# Side-chain changes in a minibinder against a FeoC domain protein

The target is the transcriptional regulator HTH-type FeoC domain-containing protein from Coxiellaceae.

Target sequence: MLLSIKAFLKERQSANLQELSLHFCKQPETMRCLLAHWIRKGKIRCQEKPAGCGTKCQRCQPQFVEIYRWVE

Starting minibinder: MIDRMFDYLYQLRDMPAVSRGTASFIIEAIDDLKHARRTGSMEDMFDLLAEIRITYREARPRINSGVRGKFLRLLRVVRAFEMAN

Predicted structure:
Amino acid sequence: MLLSIKAFLKERQSANLQELSLHFCKQPETMRCLLAHWIRKGKIRCQEKPAGCGTKCQRCQPQFVEIYRWVE
Amino acid sequence: MIDRMFDYLYQLRDMPAVSRGTASFIIEAIDDLKHARRTGSMEDMFDLLAEIRITYREARPRINSGVRGKFLRLLRVVRAFEMAN
């Protein structure tokens, strides 16, 4: 699982939490746990405000705006 | 030590008390271990060891004492491998 996630982001360079959860068929909470491993290792970083969804807009789904980017 | 990790992972996968979600994590850990052994990549091996620890953490609330005991024996092998390398 962790190696597949690393390879996916290395190829794609970036993906949001929704894309990752759907691709790997895991709950978002589980995906965050797995991605936290790569963030601790410095292989992936989380961009908290990259999507352009309104920063103060209540209509956005903030749990799916997280973008994870491969770190070279 | 790698053969012992395989043995424990296969035993865990085949235990009837293991949920489908937990079994899915175990199956993926087996595939990652095969990959790390085939390539000889120690980086991939250590990432797999972390995956095994995450799998236990996610499974712990849902497993019975028998499955937990087998997992803990697996984690003991994981720690011994880390200390030897």
């Amino acid at each position: 699982m962790l190696l597949s996630i690393k390879a996916f982001l290395k190829e794609r360079q970036s993906a949001n939490l929704q894309e990752l959860s759907l691709h790997f068929c895991k709950q978002p909470e589980t995906m965050r746990c797995l991605l936290a491993h790569w963030i601790r290792k410095g292989k992936i970083r989380c961009q908290e405000k990259p999507a352009g969804c309104g920063t103060k807009c209540q209509r956005c789904q903030p749990q799916f705006v997280e973008i994870y980017r491969w770190v070279e | 030590m790698i053969d012992r990790m395989f043995d424990y992972l296969y035993q865990l996968r085949d235990m009837p008390a293991v949920s489908r979600g937990t079994a899915s994590f175990i199956i993926e850990a087996i595939d990652d271990l095969k990959h790390a052994r085939r390539t000889g990549s120690m980086e991939d091996m250590f990432d797999l060891l972390a995956e095994i620890r995450i799998t236990y953490r996610e499974a712990r609330p849902r497993i019975n004492s028998g499955v937990r005991g087998k997992f803990l024996r697996l984690l003991r092998v994981v720690r011994a491998f880390e200390m030897a390398n």

All structures and shifts in binding described here come from computation, not from experiment.

## 1. F25L and E58Q

The first mutant combines F25L in the binder's helix 2 with E58Q in helix 3, and it ranks far better than the start. F25 only grazes target K26 and T30, whereas the smaller leucine settles against K26. E58 likewise just reaches target T30, while glutamine lies against it and forms a hydrogen bond. Elsewhere, binder D32 gains a hydrogen bond to the backbone of target L3, and binder E43 loses its salt bridge to target K43.

A neutral amide may suit the threonine better than a carboxylate, which is costly to strip of water, and leucine may fit the lysine's hydrocarbon stem better than a rigid ring. The credit cannot be divided between them. Both are carried forward, and this mutant becomes the incumbent.

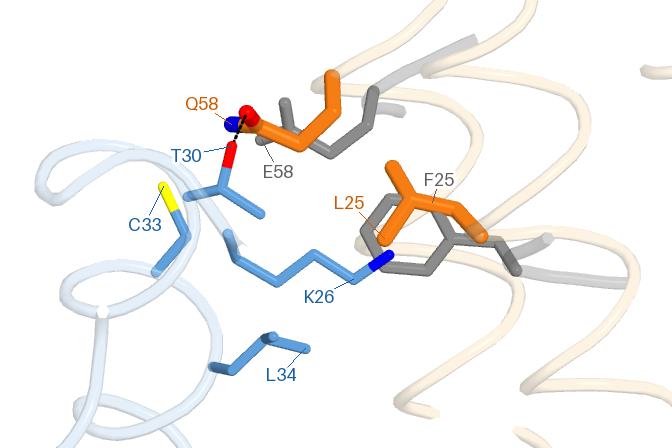
F25L and E58Q beside target K26, T30, C33 and L34, with old side chains in gray, new ones in orange and target residues in blue. The close-ups each come from a single predicted structure, whose polar contacts are dashed; only those that persist from model to model count as bonds in the text.

## 2. L25V and A50Q

With L25V and A50Q, the design scores far below the incumbent. L25 rests against target K26, and A50, in helix 3, sits at the edge of contact with target L2 and H37. The mutant cannot be placed reliably on the target, so there are no new contacts to read. Valine is shorter than leucine and less comfortable in a helix, and glutamine may need more room than alanine leaves; either could be responsible.

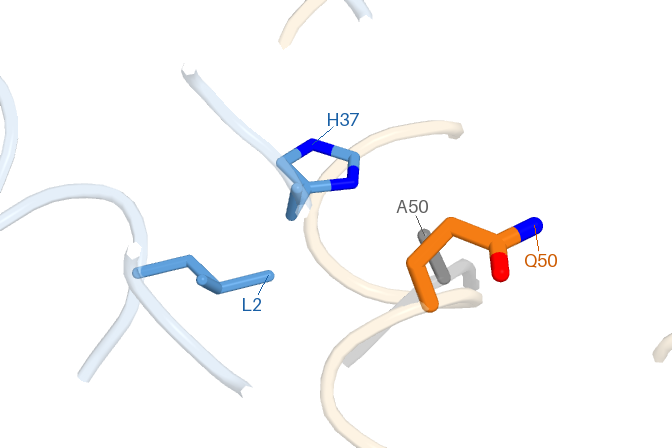
A50Q with target L2 and H37.

## 3. D47I and E51W

Making D47I and E51W together in helix 3 is expected to reduce affinity sharply. In the incumbent, D47 hydrogen-bonds to target H37, leans on W38 and forms a salt bridge with K41. Binder E51 lies along target M1 and L2 and hydrogen-bonds to their backbone. No dependable complex emerges for the mutant. Neither hydrophobic replacement can reproduce a carboxylate's polar bonds, which is a likely cause, though the pair does not show which loss matters more.

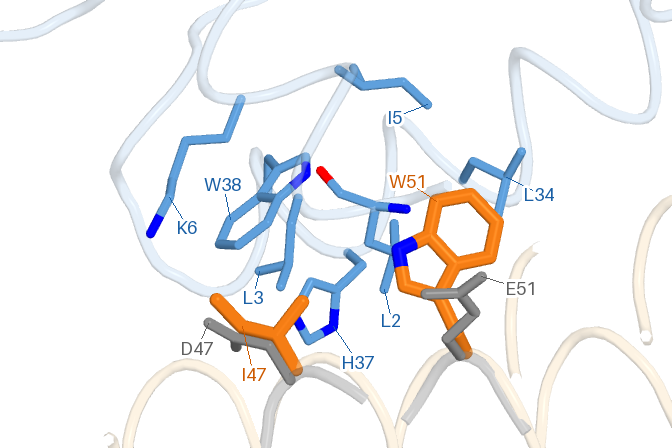
D47I and E51W overlaid on the earlier design's pose, near target L2, L3, K6, H37 and W38.

## 4. E51V

E51V alone comes out far behind in the prediction. The binding mode becomes uncertain, and this time a single change is responsible. Target M1 and L2 lead into a helix, and backbone NH groups at the start of a helix lack partners within it, so they welcome a carboxylate such as that of binder E51. Valine has neither the reach nor the hydrogen-bond acceptors, and it probably leaves that backbone unsatisfied.

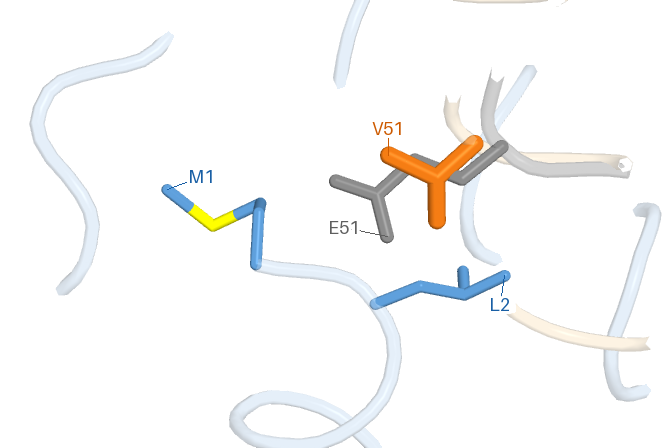
E51V next to target M1 and L2.

## 5. E28W and D32L

The helix 2 pair E28W and D32L ranks much lower than the incumbent. Binder E28 lies against target M1, while binder D32 hydrogen-bonds to the backbone of target M1, L2 and L3 and also rests on L3. The prediction offers no trustworthy arrangement for the mutant. D32 appears to cap the same target helix as E51, a job leucine cannot do, but the bulky tryptophan may contribute to the loss as well.

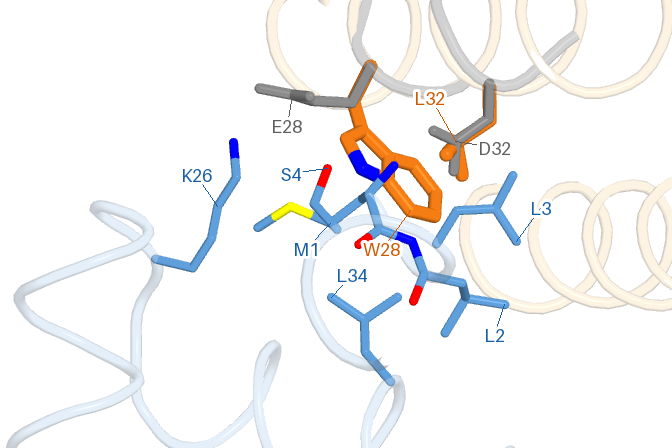
D32L and E28W superposed on the earlier design's pose, with target M1, L2, L3, S4 and K26.

## 6. D47R

Reversing a charge with D47R gives a mutant that ranks far worse. The aspartate sits among target H37, W38 and K41, and with arginine in its place the position of the binder is no longer well defined. The likely trouble is a long, positive side chain brought up to a lysine that previously had an acidic partner.

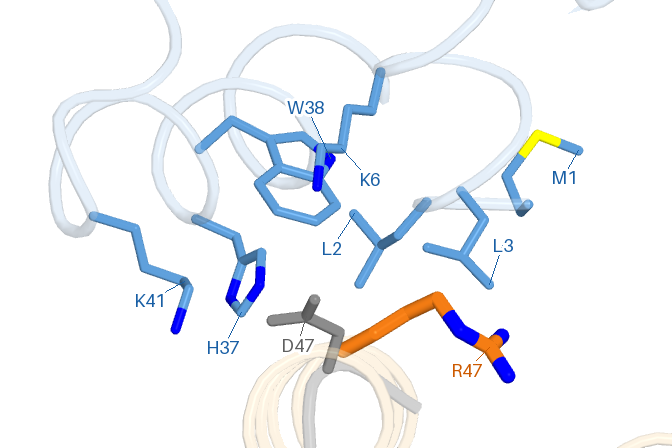
D47R among target residues including K6, H37, W38 and K41.

## 7. E28G

E28G removes a side chain from helix 2 and scores above the incumbent. Where the glutamate simply lies against target M1, glycine makes a main-chain hydrogen bond with the backbone of that residue. Binder D32 also gains contact with M1.

Glycine usually costs a helix some stability, but here it seems to let the two backbones approach closely enough to repay that cost. E28G joins F25L and E58Q in the new incumbent.

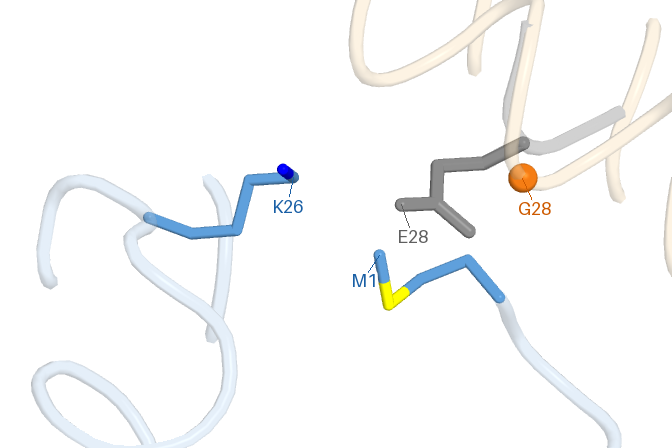
E28G with target M1 and K26.

## 8. L25P and E43F

A large drop in affinity is predicted for L25P with E43F. In the incumbent, L25 now contacts both K26 and T30 of the target, while E43, early in helix 3, only skims target K41 and K43. The mutant has no reliable docked structure. Proline lacks the amide hydrogen that a helix needs and could distort helix 2 near G28. Phenylalanine also removes a negative charge near the target's lysines, so the blame may be shared.

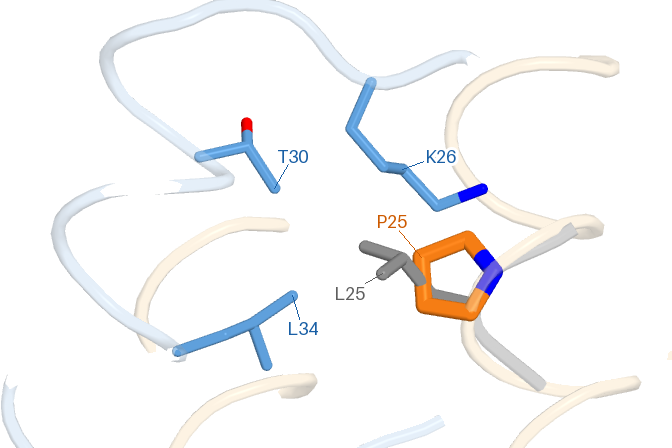
L25P laid onto the earlier design's pose, beside target K26, T30 and L34.

## 9. G28W and E43Y

G28W paired with E43Y falls far behind the incumbent in the prediction. The tryptophan spreads over target M1, S4 and F24, but the glycine's backbone hydrogen bond is gone. Binder D32 loses its contact with target M1 and its bond to the L3 backbone, and binder H35 comes away from L3. The tyrosine finds no lasting partner, where E43 at least brushes the target's lysines.

The indole plausibly wedges helix 2 away from the target, gaining contacts at its neighbours' expense, although an effect of E43Y cannot be excluded.

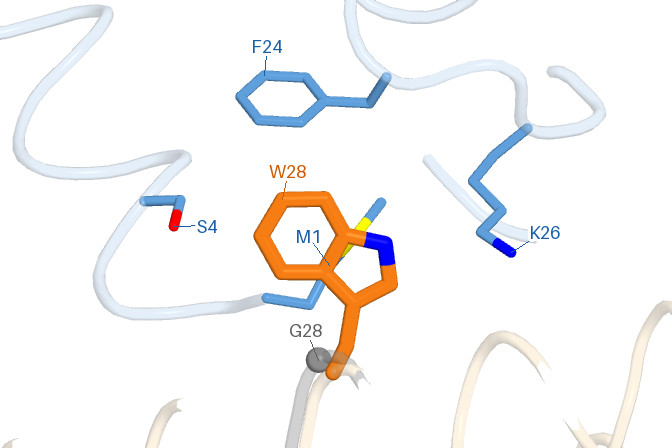
G28W with target M1, S4, F24 and K26.

## 10. G28I

On its own, G28I ranks much worse. The incumbent's close backbone approach to target M1 gives way to a complex too uncertain to interpret. Isoleucine branches right beside the main chain, so it probably puts bulk just where the two backbones would meet.

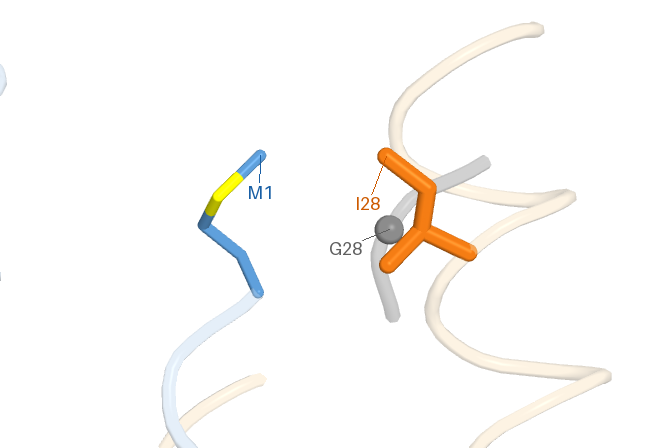
G28I beside target M1.

## 11. G28D and H35Y

The mutant carrying G28D and H35Y, both in helix 2, scores below the incumbent. The aspartate touches target M1 and makes a salt bridge with target K26, but the main-chain hydrogen bond is lost. The tyrosine rests on target L3 much as the histidine does. It looks as though the new salt bridge does not compensate for the close approach that glycine allows, though H35Y is not tested separately.

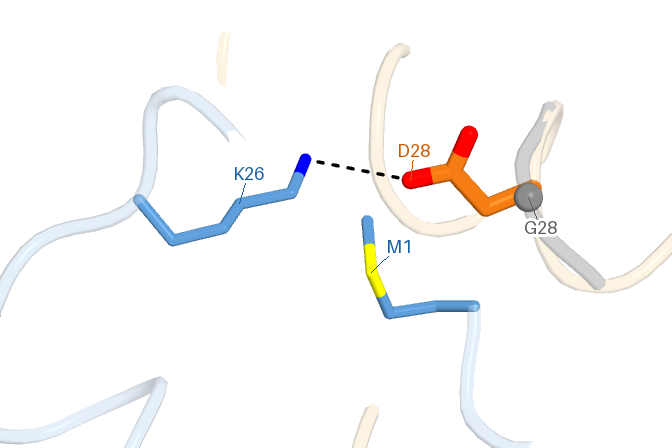
G28D with target M1 and K26.

## 12. D47S

D47S is expected to reduce affinity. Serine keeps the hydrogen bond to target H37 and the contact with W38, but it cannot form the salt bridge to K41. Because the other interactions at this position survive, the comparison suggests fairly directly that the negative charge is useful. The penalty is milder than with arginine, as one would expect from removing a charge instead of reversing it.

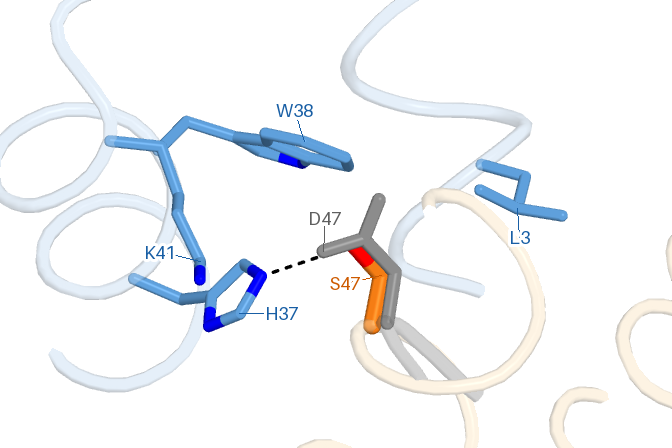
D47S near target L3, H37, W38 and K41.

## 13. D47V

A hydrophobic change at the same position, D47V, ranks lower than the incumbent. Valine nestles against target L2, L3 and W38 and gives up the polar bonds to H37 and K41. Further along helix 3, binder I54 gains contact with target H37, while binder Q58 no longer lies snugly against target T30. The site can accommodate a small nonpolar group, but the extra packing apparently does not replace the aspartate's polar interactions.

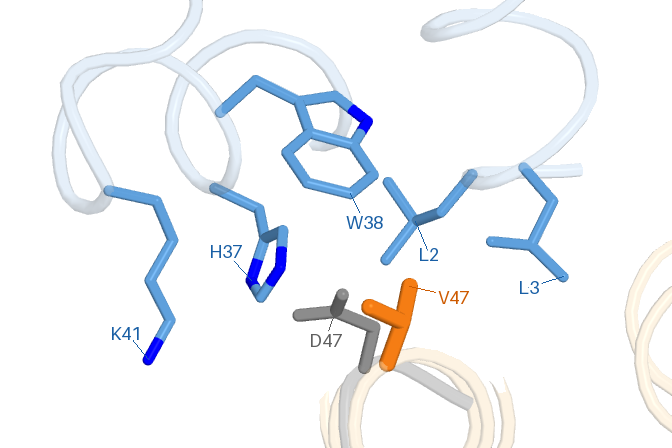
D47V with target L2, L3, H37, W38 and K41.

## 14. G28F

With G28F, the design comes out behind in the prediction. The ring lies against target M1 and F24, and the backbone hydrogen bond to M1 again disappears. The loss is smaller than with isoleucine, so size alone does not set the penalty. Perhaps phenylalanine, unbranched at its first side-chain carbon, can direct its bulk away from the meeting backbones.

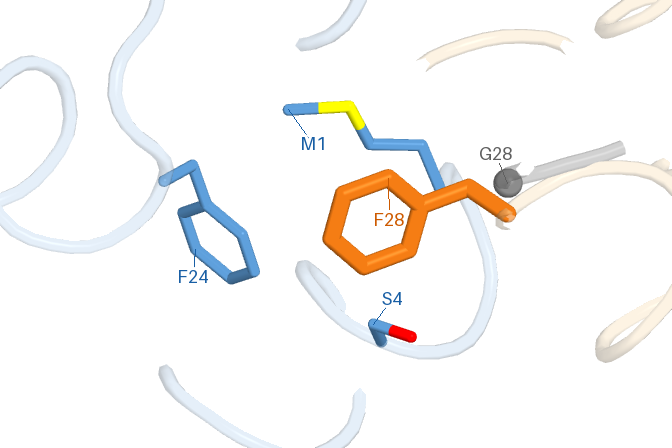
G28F beside target M1, S4 and F24.

## 15. A29K and E43N

Together, A29K and E43N score far below the incumbent. Both original residues are marginal to the interface, A29 near target M1 and E43 near target K41 and K43, and the mutant cannot be positioned with confidence. The contacts do not explain so large a loss. One possibility is electrostatic, since both changes make the binder more positive opposite a surface rich in lysine.

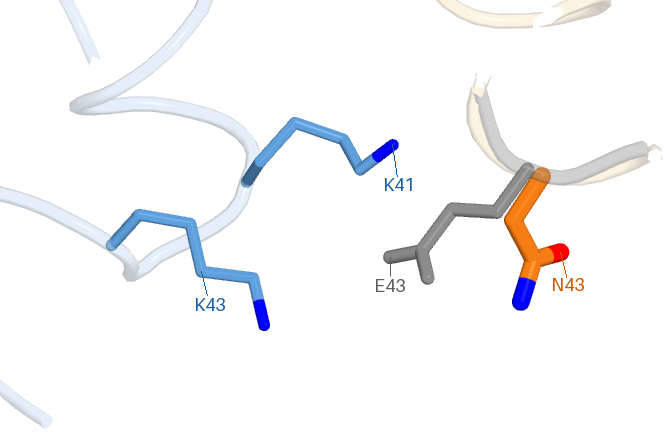
E43N overlaid on the earlier design's pose, with target K41 and K43.

## 16. D32E and E51Q

The chemically conservative pair D32E and E51Q ranks far worse. In the incumbent, D32 and E51 converge on the backbone at the start of the target chain, and with both altered the prediction finds no convincing way to dock. D32E keeps the charge but adds a methylene, while E51Q keeps the length but drops the charge. The site therefore seems to demand exact reach, full charge or both, and this mutant cannot distinguish among those.

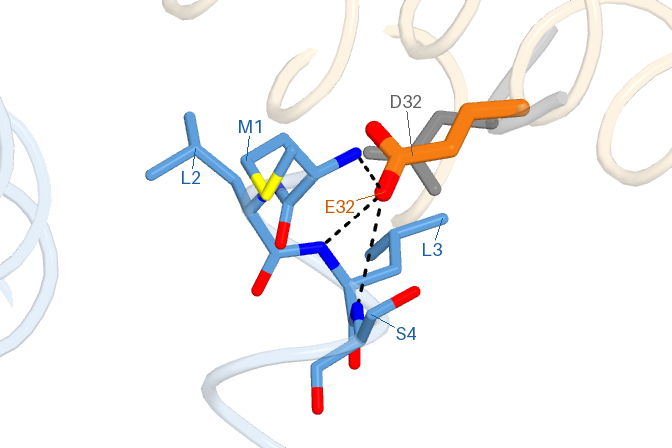
D32E with target M1, L2, L3 and S4.

## 17. D47N and I54F

Combining D47N with I54F in helix 3 lowers the predicted affinity. Asparagine, like serine, retains the interactions with target H37 and W38 but loses the salt bridge to K41. Binder I54 makes only glancing contact with target L2, C33, L34 and H37, whereas phenylalanine presses against C33 and L34. One turn along, binder Q58 loses both its hydrogen bond and its packing with target T30. The missing charge, a displacement of Q58 by the ring, or both could account for the result.

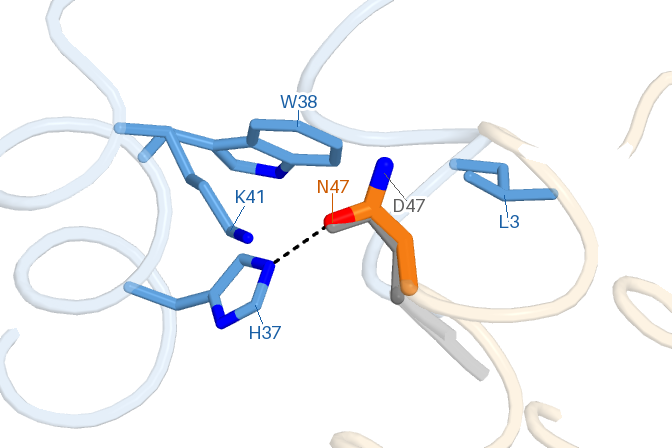
D47N near target L3, H37, W38 and K41.

## 18. L48T

L48T, in helix 3, ranks higher than the incumbent. The leucine has no consistent contact with the target, and threonine only brushes target L3, so direct contacts do little to explain the gain. A smaller residue might subtly adjust how the helix presents binder D47 and E51, but that is conjecture. The change is kept.

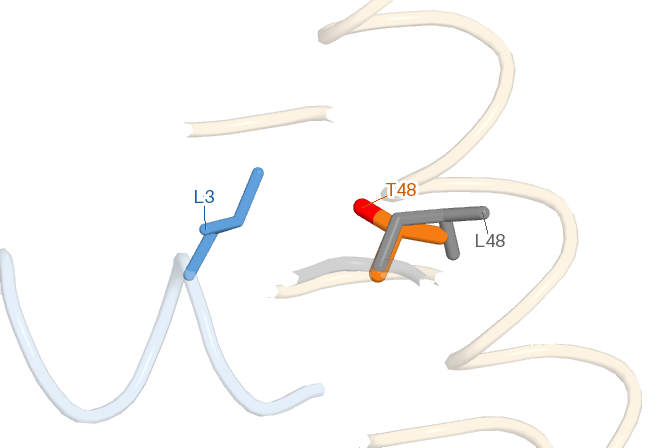
L48T beside target L3.

## The best design and what the target wants

The best design carries F25L, E28G, L48T and E58Q. It ranks far better than the start, and its interface is predicted with confidence.

Final sequence: MIDRMFDYLYQLRDMPAVSRGTASLIIGAIDDLKHARRTGSMEDMFDTLAEIRITYRQARPRINSGVRGKFLRLLRVVRAFEMAN

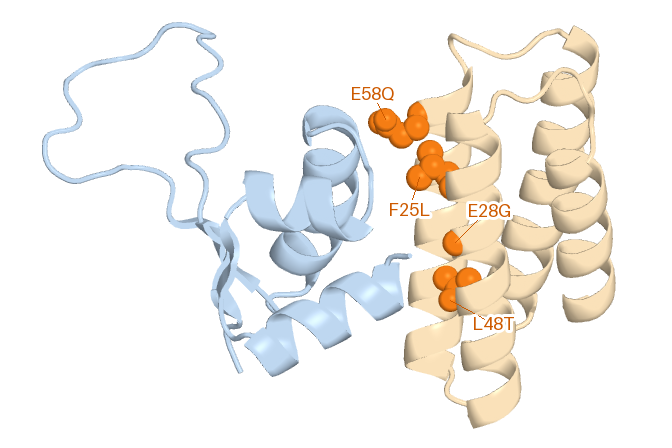
The whole final complex, with the target in pale blue, the binder in pale orange and the side chains that differ from the start as orange spheres.

Above all, the predictions favor a binder that satisfies the exposed backbone of target M1, L2 and L3. That means aspartate at binder position 32 and glutamate at 51, with glycine at 28 to allow a hydrogen bond between the main chains. Every alternative tried at 28 ranks below glycine, even those that add contacts.

They also favor acids facing the target's lysines. Aspartate is preferred at binder position 47, where it engages target H37, W38 and K41 together. Binder D44 pairs with target K6 and touches L3, although it is never varied.

Around this centre, the favored design has leucine at 25 against target K26 and T30, and glutamine at 58 against target T30 and C33, though their benefit is seen only as a pair. Binder S24 hydrogen-bonds to target K26, and binder H35 covers target L3. Threonine is preferred to leucine at 48 for reasons that remain unclear.

The predictions argue against bulk at 28, a neutral or especially a positive residue at 47, and any of the tested departures from the D32 and E51 pair. Paired changes also cast doubt on proline in helix 2 and on making the binder more positive. On this surface, trading a well-placed polar bond for more hydrophobic contact is expected to reduce affinity.